Student: The target is a PLAT domain-containing protein from Pseudomonadota, possibly just one domain: MHKQNKTNVFATSLLALMVLNTADADEVQILAADVENSGGNRWSVNVTLQHDDTGWDHYADNWRVVDGEGSTLGERVLLHPHVDEQPFTRGLGGVVVPEGMTMVYIEAHDSVHGWTPKRLDVDLSKATGGRLRVEAE

The starting design is a 72-residue minibinder: QEHLSYAEIVARVGALKPIDEDLVAKIKKLVAKGELGEDDQREMATLLAQLKIVRAMLNGLDEMAGNHPEQQ

Modelled complex:
Amino acid sequence: MHKQNKTNVFATSLLALMVLNTADADEVQILAADVENSGGNRWSVNVTLQHDDTGWDHYADNWRVVDGEGSTLGERVLLHPHVDEQPFTRGLGGVVVPEGMTMVYIEAHDSVHGWTPKRLDVDLSKATGGRLRVEAE
Amino acid sequence: QEHLSYAEIVARVGALKPIDEDLVAKIKKLVAKGELGEDDQREMATLLAQLKIVRAMLNGLDEMAGNHPEQQ
């Protein structure tokens, strides 16, 4: 029997739309990183993200700075959803980059899909006056 | 200015989370009605104002967390 009860169709469709909006087209986008040397091999890192945060069940909840081996140099926990404030920027100070290392990478995380496969590549050797801004292509 | 430990920041975020969720649920119920009477419109305005305050508090707490010595 075809289930064409309009009330059941509306309820089912609304629930399906809410699930779809939280699941698929919604990877965290890493728009930019602003880095500033804060002395020696320490860096202040500010990362700008875009994500269709919907609430506590699905939001951008972390970003990190990793080296070429995939080891974490610094991690920024994002404590709440940014449903109405997109894009947004959050910073992390005191990131230690080992002497001689110039390439670091930004990765982002959301509570449903995990770490993004796309990284933002940051070549610290291009910093001028100890500062560098890198934008996604 | 209030000086909070990182654990106190996280705890305050945890306390605001259910308040945020409750405000959102109430707003969704009003939207689902379709037609909003005058009382409903006043309730909607109140809920949106409260949500804006909660979201501002959450933003402030998260900014404090990113600048906290335990994060640096």

Where do they meet?

Tutor: The structures and effects discussed here are a model's predictions, plausible but not confirmed by experiment. The site combines target strands around Arg76 and Arg90 with loops bearing Trp56, Leu79, His80, Asp84 and Glu85.

On the binder's first helix, Val13 rests against target Leu79, while Lys17, Asp20 and Glu21 meet target Trp56. On the second, Leu58 touches target Trp56 and His80, and Asn59 hydrogen-bonds to target His80, Glu85 and Arg90. Binder Asp62 forms salt bridges with both target arginines, and binder Glu63 with Arg90.

Student: What do Asp20Gly and Leu61Met do to the binder?

Tutor: Predicted affinity falls. Glycine cannot make Asp20's side-chain hydrogen bond to target Trp56 and may loosen the helix, while Leu61 only grazes target Leu79. The candidate has no reliable placement, so the cause is uncertain.

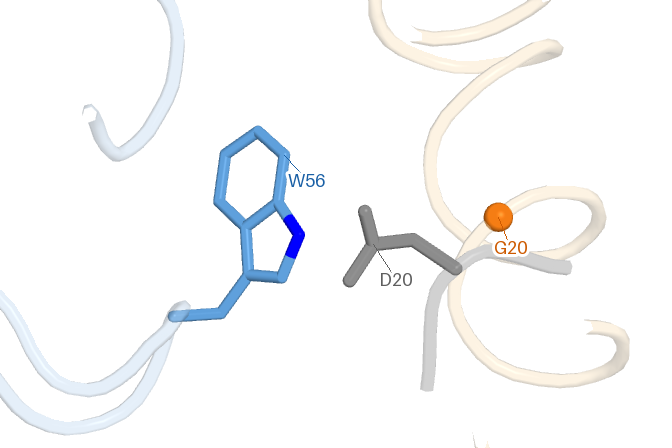
Asp20Gly beside target Trp56, with the old side chain gray, the new residue orange and the target blue. Dashes in these pictures mark polar contacts in a single prediction; a bond that most other predictions lack is treated as absent in the text.

Student: And Gly14Asp with Lys17Leu, in the first helix?

Tutor: Predicted affinity rises, making this the parent sequence. Position 14 has no stable contact, but Leu17 reaches target His80 as well as Trp56, plausibly because leucine suits ring faces. The binder shifts, and its Asp20, Glu21 and Leu58 lose their contacts with target Trp56. Either mutation could be responsible.

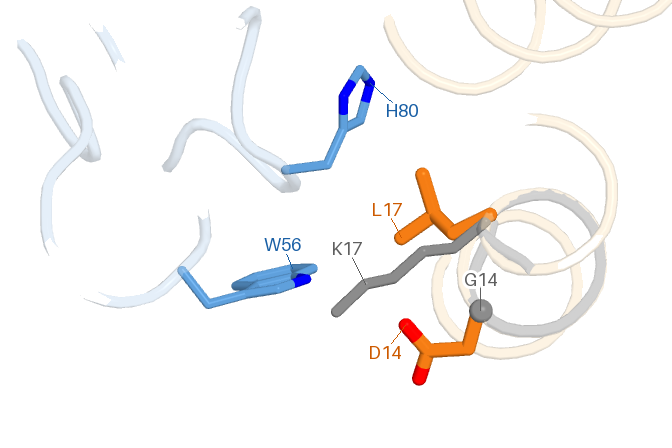
Lys17Leu and Gly14Asp with target Trp56 and His80, the old binder overlaid on the new pose.

Student: What about Val24Ala, Glu63Asp and Gly66Ala?

Tutor: Predicted affinity falls sharply, and no dependable pose emerges. In the parent sequence, Val24 brushes target Asp84, Glu63 has no steady partner, and Gly66 hydrogen-bonds to target Gly93, backbone to backbone. An added methyl group might obstruct that close approach.

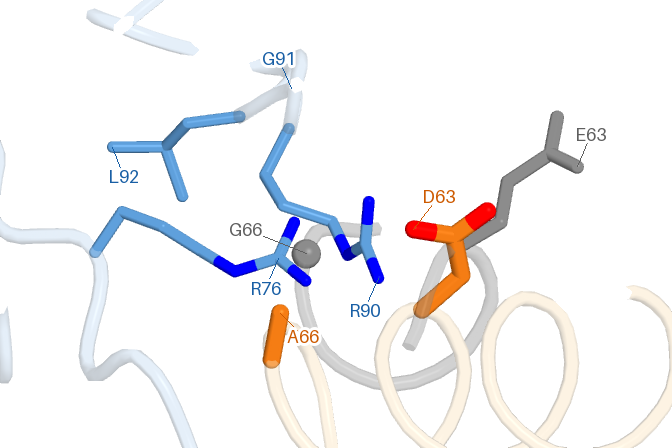
Gly66Ala and Glu63Asp with target Arg76, Arg90, Gly91 and Leu92.

Student: How do Tyr6Val and Asp62Leu fare?

Tutor: There is a large fall in predicted affinity, with the pose unresolved. Tyr6 only skims the target, whereas Asp62 hydrogen-bonds to target His80 and pairs with target Arg90. Leucine's side chain can do neither, a likely cost.

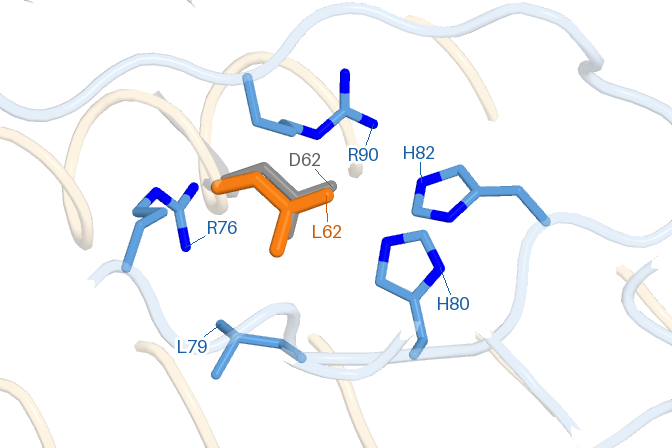
Asp62Leu on the earlier pose, near target Arg76, His80 and Arg90.

Student: And Asp62Glu with Gln71Asn?

Tutor: Predicted affinity falls steeply, and the binder finds no convincing position. Glutamate keeps the charge but may be too long beside target His80 and Arg90. Shortening Gln71, in the binder's tail, could also break its hydrogen bond to the backbone of target Glu75.

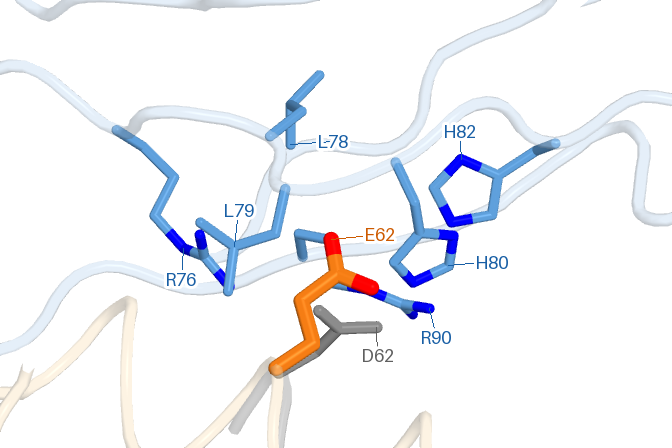
Asp62Glu on the earlier pose, near target Arg76, His80 and Arg90.

Student: What follows from Leu17Ile, Asp62Asn and Ala65Val?

Tutor: Predicted affinity falls a long way, leaving no trustworthy pose. Isoleucine might fit target Trp56 and His80 differently, asparagine gives up a salt bridge, and valine adds bulk near target Arg76 and Leu79. Their effects cannot be separated here.

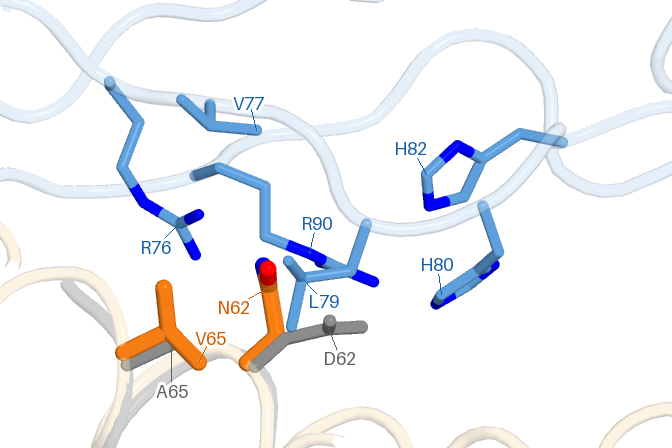
Asp62Asn and Ala65Val on the earlier pose, near target Arg76, Leu79, His80 and Arg90.

Student: What about Glu35Gln with Asp62Asn?

Tutor: Predicted affinity rises, and both join the parent sequence. Asn62 keeps the hydrogen bonds to target Arg76 and His80 without the Arg90 salt bridge, so size and polarity may matter more than charge in this pose. Target Asp84 switches partners from binder Arg55 to Lys28. Loop position 35 has no lasting contact, though it may still contribute.

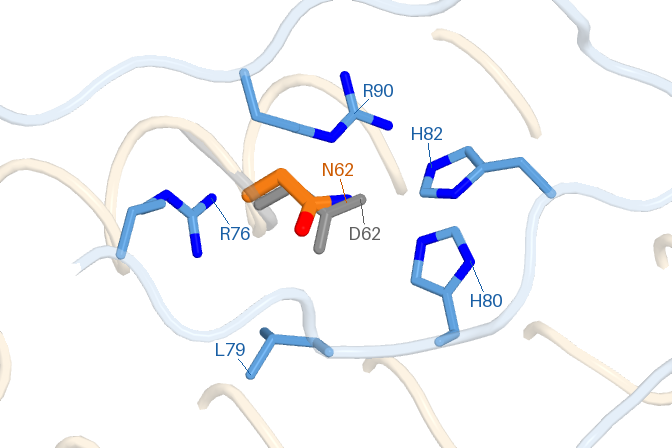
Asp62Asn among target Arg76, His80 and Arg90.

Student: And Glu38Ala with Asn62Asp?

Tutor: This candidate's predicted affinity falls. Asp62 regains the salt bridge to target Arg90, and target Asp84 returns from binder Lys28 to Arg55. Position 38 has no steady contact either way, so the contacts offer no clear explanation.

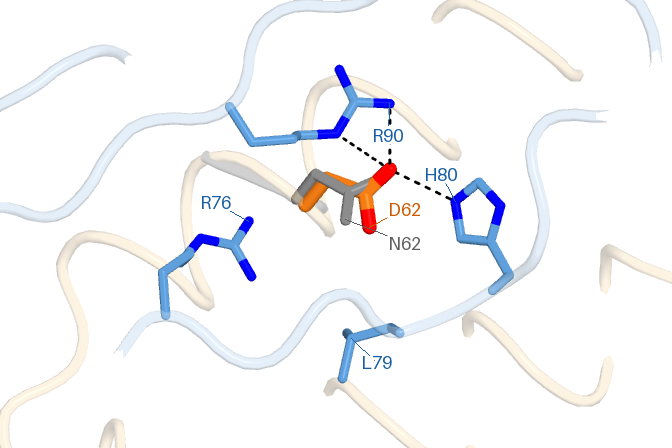
Asn62Asp with target Arg76, Leu79, His80 and Arg90.

Student: How about Leu17Lys, Asp40Glu and Asn62Asp?

Tutor: Predicted affinity falls heavily. The binder shifts and Asp62 bridges both target arginines, but binder positions 13 and 17 lose target His80, and 24 and 28 lose target Asp84. Those losses may outweigh the gains. Position 40 makes no stable contact.

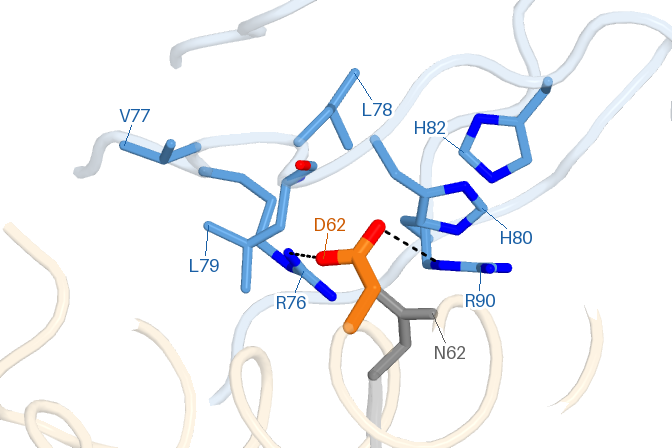
Asn62Asp beside target Arg76, Leu79, His80 and Arg90.

Student: And Asn62Asp with Ala65Val?

Tutor: A steep fall in predicted affinity results, with no reliable pose. Ala65 lightly touches target Arg76 and Leu79. Both candidates with valine there lack a clear pose, suggesting that its branched shape suits this helical position poorly, though it never appears alone.

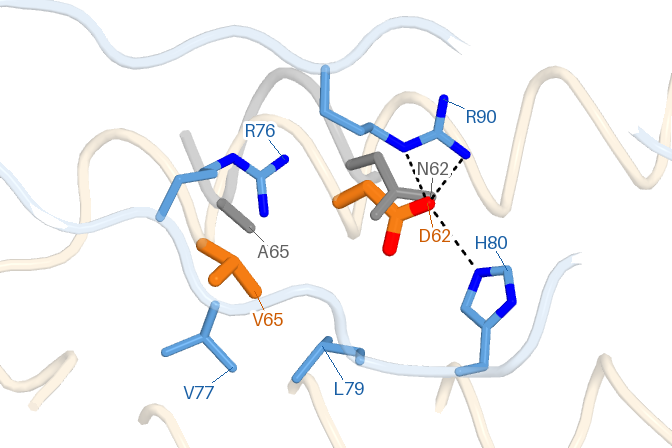
Asn62Asp and Ala65Val near target Arg76, Leu79 and Arg90.

Student: What do Leu17Lys, Glu38Ala and Asn62Asp give?

Tutor: Predicted affinity falls sharply. Asp62 pairs with both target arginines, and binder Glu21 and Leu58 regain target Trp56. However, positions 13 and 17 let go of target His80, and 24 and 28 of target Asp84, which may be the cost. Ala38 has no steady partner.

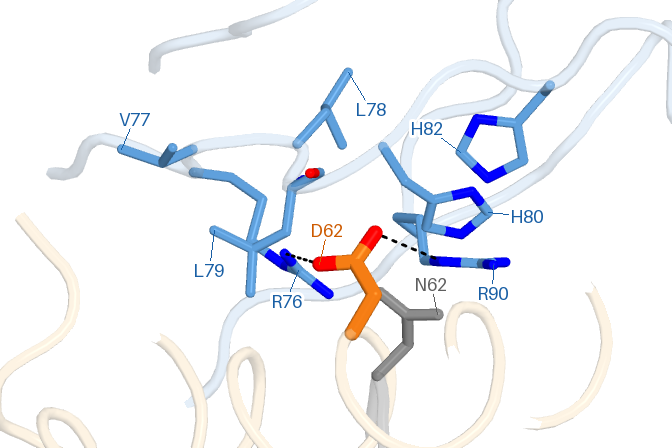
Asn62Asp amid target Arg76, Leu79, His80 and Arg90.

Student: And Leu17Lys with Asp40Glu?

Tutor: Again predicted affinity falls greatly. Where leucine lies against target Trp56 and His80, lysine merely grazes Trp56, and the shifted binder loses contacts with target Asp84. Position 40 stays unengaged, making position 17 the likelier cause.

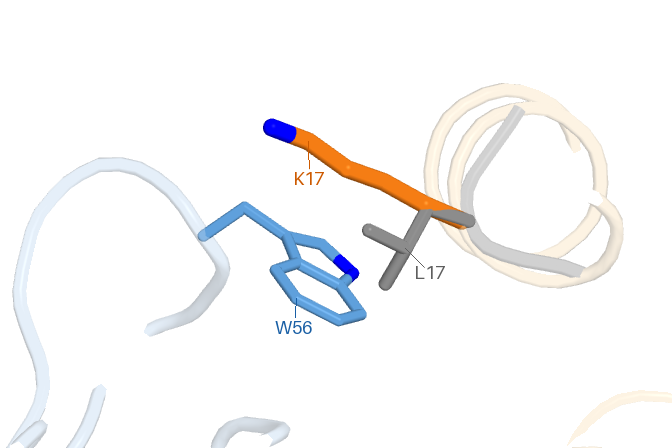
Leu17Lys near target Trp56, the old binder overlaid on the new pose.

Student: What about Leu17Lys, Asn62Asp and His68Phe?

Tutor: Predicted affinity rises, and all three enter the parent sequence. The binder shifts, with Lys17 keeping target Trp56 but losing His80. Asp62 bridges both target arginines and hydrogen-bonds to the backbone of target Leu79. Binder Asp20 and Glu21 regain target Trp56, and binder Arg55 pairs with target Asp84.

The same two reversions fare badly in other company, which points toward Phe68. Yet this loop position has no stable contact before or after, so its role is unexplained.

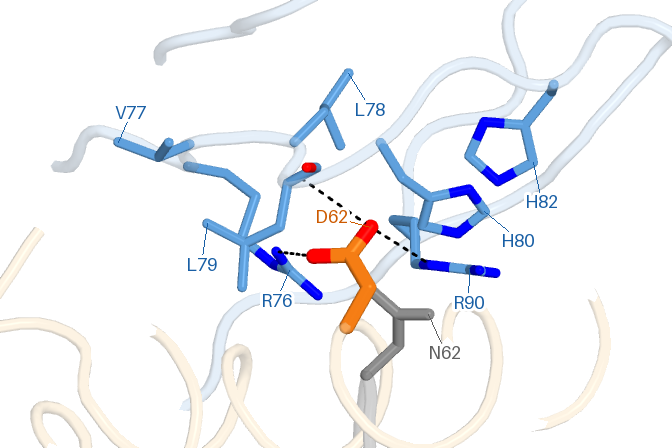
Asn62Asp with target Arg76, Leu78, Leu79, His80 and Arg90.

Student: How do Leu58Met, Glu63Ala and Ala65Leu fare?

Tutor: Predicted affinity falls substantially. Met58 keeps target Trp56 and His80, and Leu65 settles against target Leu79, but Ala63 forfeits the salt bridge to target Arg90. That may be costly, as may binder Gln72's lost packing against target Arg76 and Val77.

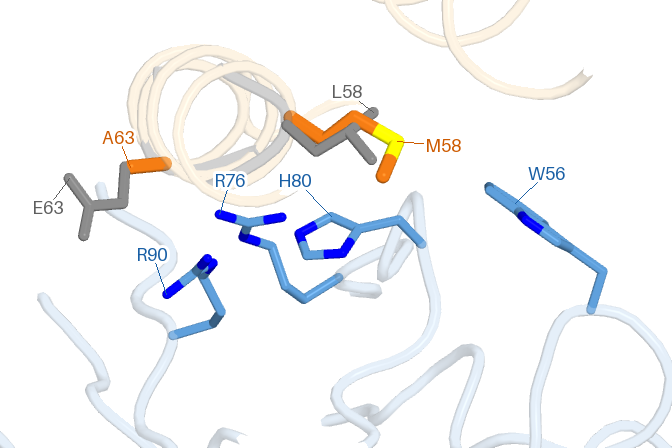
Leu58Met and Glu63Ala with target Trp56, Arg76, His80 and Arg90.

Student: And Val13Ile, Leu58Met and Gly66Asp?

Tutor: They bring a large fall in predicted affinity. Positions 13 and 58 keep their partners. Asp66 trades the backbone bond with target Gly93 for bonds to target Arg76 and Gly91, while the pose shifts and binder Glu63 loses target Arg90. The new contacts seem a poor exchange.

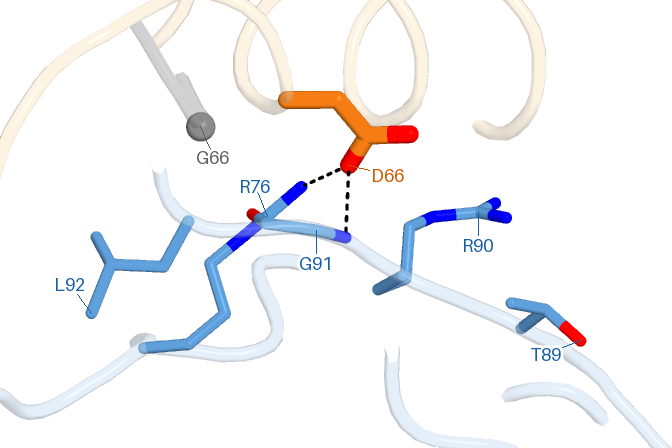
Gly66Asp near target Arg76, Arg90 and Gly91.

Student: What happens with Val10Met and Leu58Arg?

Tutor: Predicted affinity falls steeply. Met10 makes fuller contact with target Leu79, and Arg58 bonds to target His80, Pro81 and Glu85 but leaves Trp56. The shift also takes binder Asp20 and Glu21 off that tryptophan, a plausible cause.

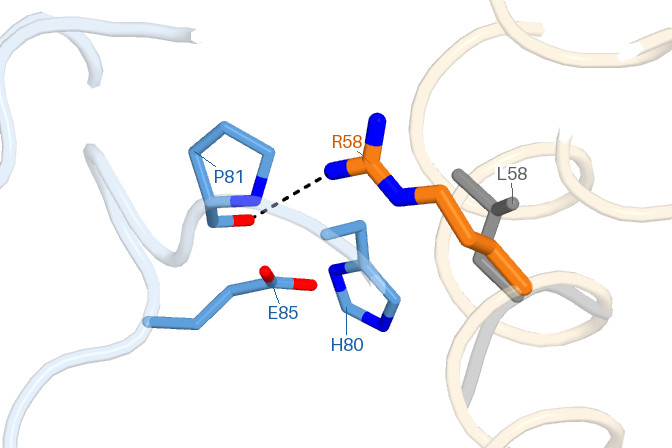
Leu58Arg with target His80, Pro81 and Glu85, the old binder overlaid on the new pose.

Student: And Val13Leu with Glu21Trp?

Tutor: Predicted affinity falls far below the parent sequence's. Leu13 still meets target Leu79, and Trp21 reaches target Asp57 as well as Trp56. Elsewhere, binder Arg55 loses target Asp84 and binder Gln72 trades packing on target Val77 for Leu92, so the added bulk may disturb distant contacts.

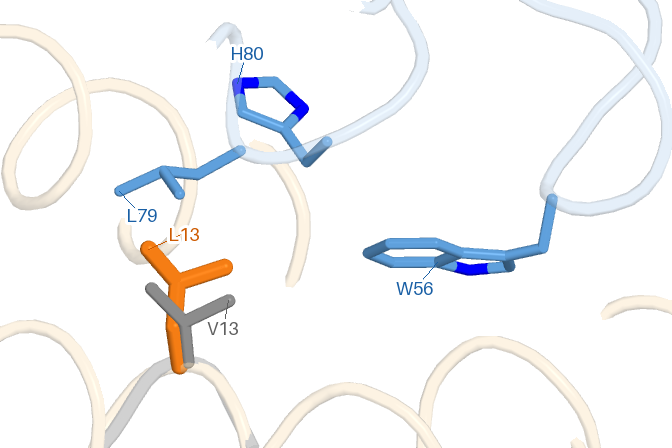
Val13Leu with target Trp56, Leu79 and His80, the old binder overlaid on the new pose.

Student: What about Asp20Glu and Leu58Val?

Tutor: With these, predicted affinity falls. Position 20's hydrogen bond moves from target Trp56 to His80, and the smaller Val58 retains only target His80. Both withdraw from the tryptophan, which may explain it.

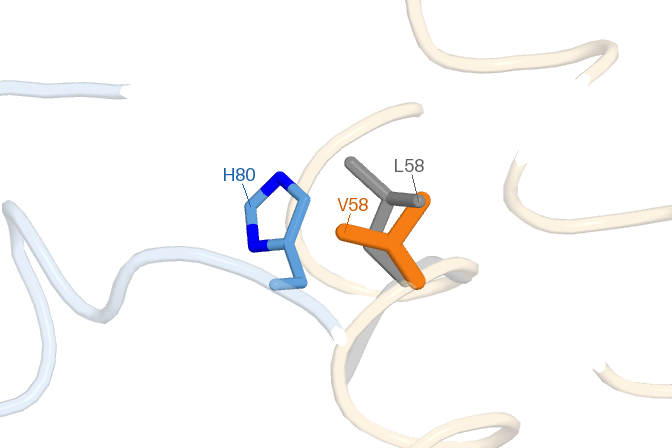
Leu58Val beside target His80, the old binder overlaid on the new pose.

Student: And Gln35Glu with Asp40Glu?

Tutor: Predicted affinity is essentially unchanged, so the parent sequence stays. Neither loop position 35 nor helical position 40 engages the target steadily, before or after.

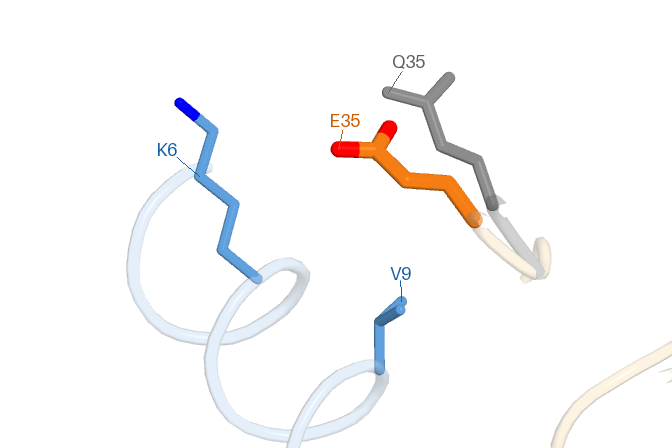
Gln35Glu with target Lys6 and Val9, the old binder overlaid on the new pose.

Student: Which design comes out best?

Tutor: The candidate that introduces Phe68: QEHLSYAEIVARVDALKPIDEDLVAKIKKLVAKGQLGEDDQREMATLLAQLKIVRAMLNGLDEMAGNFPEQQ

Its predicted affinity is far above the starting design's, and its interface is modelled with confidence. The net mutations are Gly14Asp, Glu35Gln and His68Phe. None holds a steady target contact, so their benefit may be indirect.

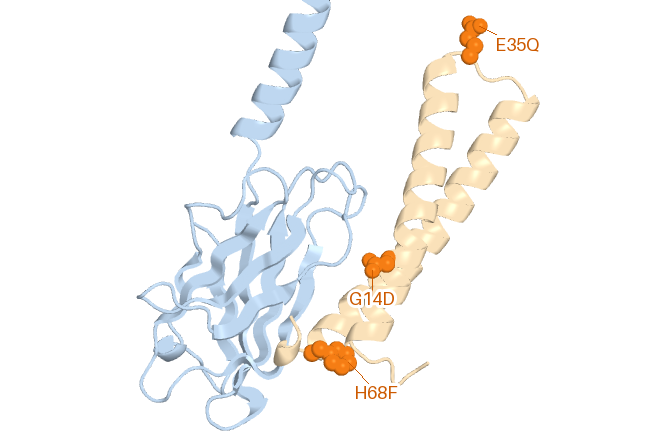
The final complex, target pale blue and binder pale orange, with side chains that differ from the start as orange spheres.

Student: So what does this target want from a binder?

Tutor: The predictions favor a short polar residue at binder position 62, here aspartate, with Glu63 beside it facing the target's arginines. Binder Asn59 supplies hydrogen bonds, and Arg55 complements target Asp84. Around target Trp56, Leu79 and His80, they favor moderately sized hydrophobic residues, binder Val13 and Leu58, supported by Lys17, Asp20 and Glu21. Leucine also serves at 17 in another pose.

They also favor keeping Asp14, Gln35 and Phe68 together, and keeping Ala65 and Gly66 small, where the binder approaches the target strands and its Pro69 and Gln72 lie against them. They disfavor leucine or glutamate at 62, bulk at 65 or 66, and trading established contacts for new ones, though each warning rests on mutations made in combination.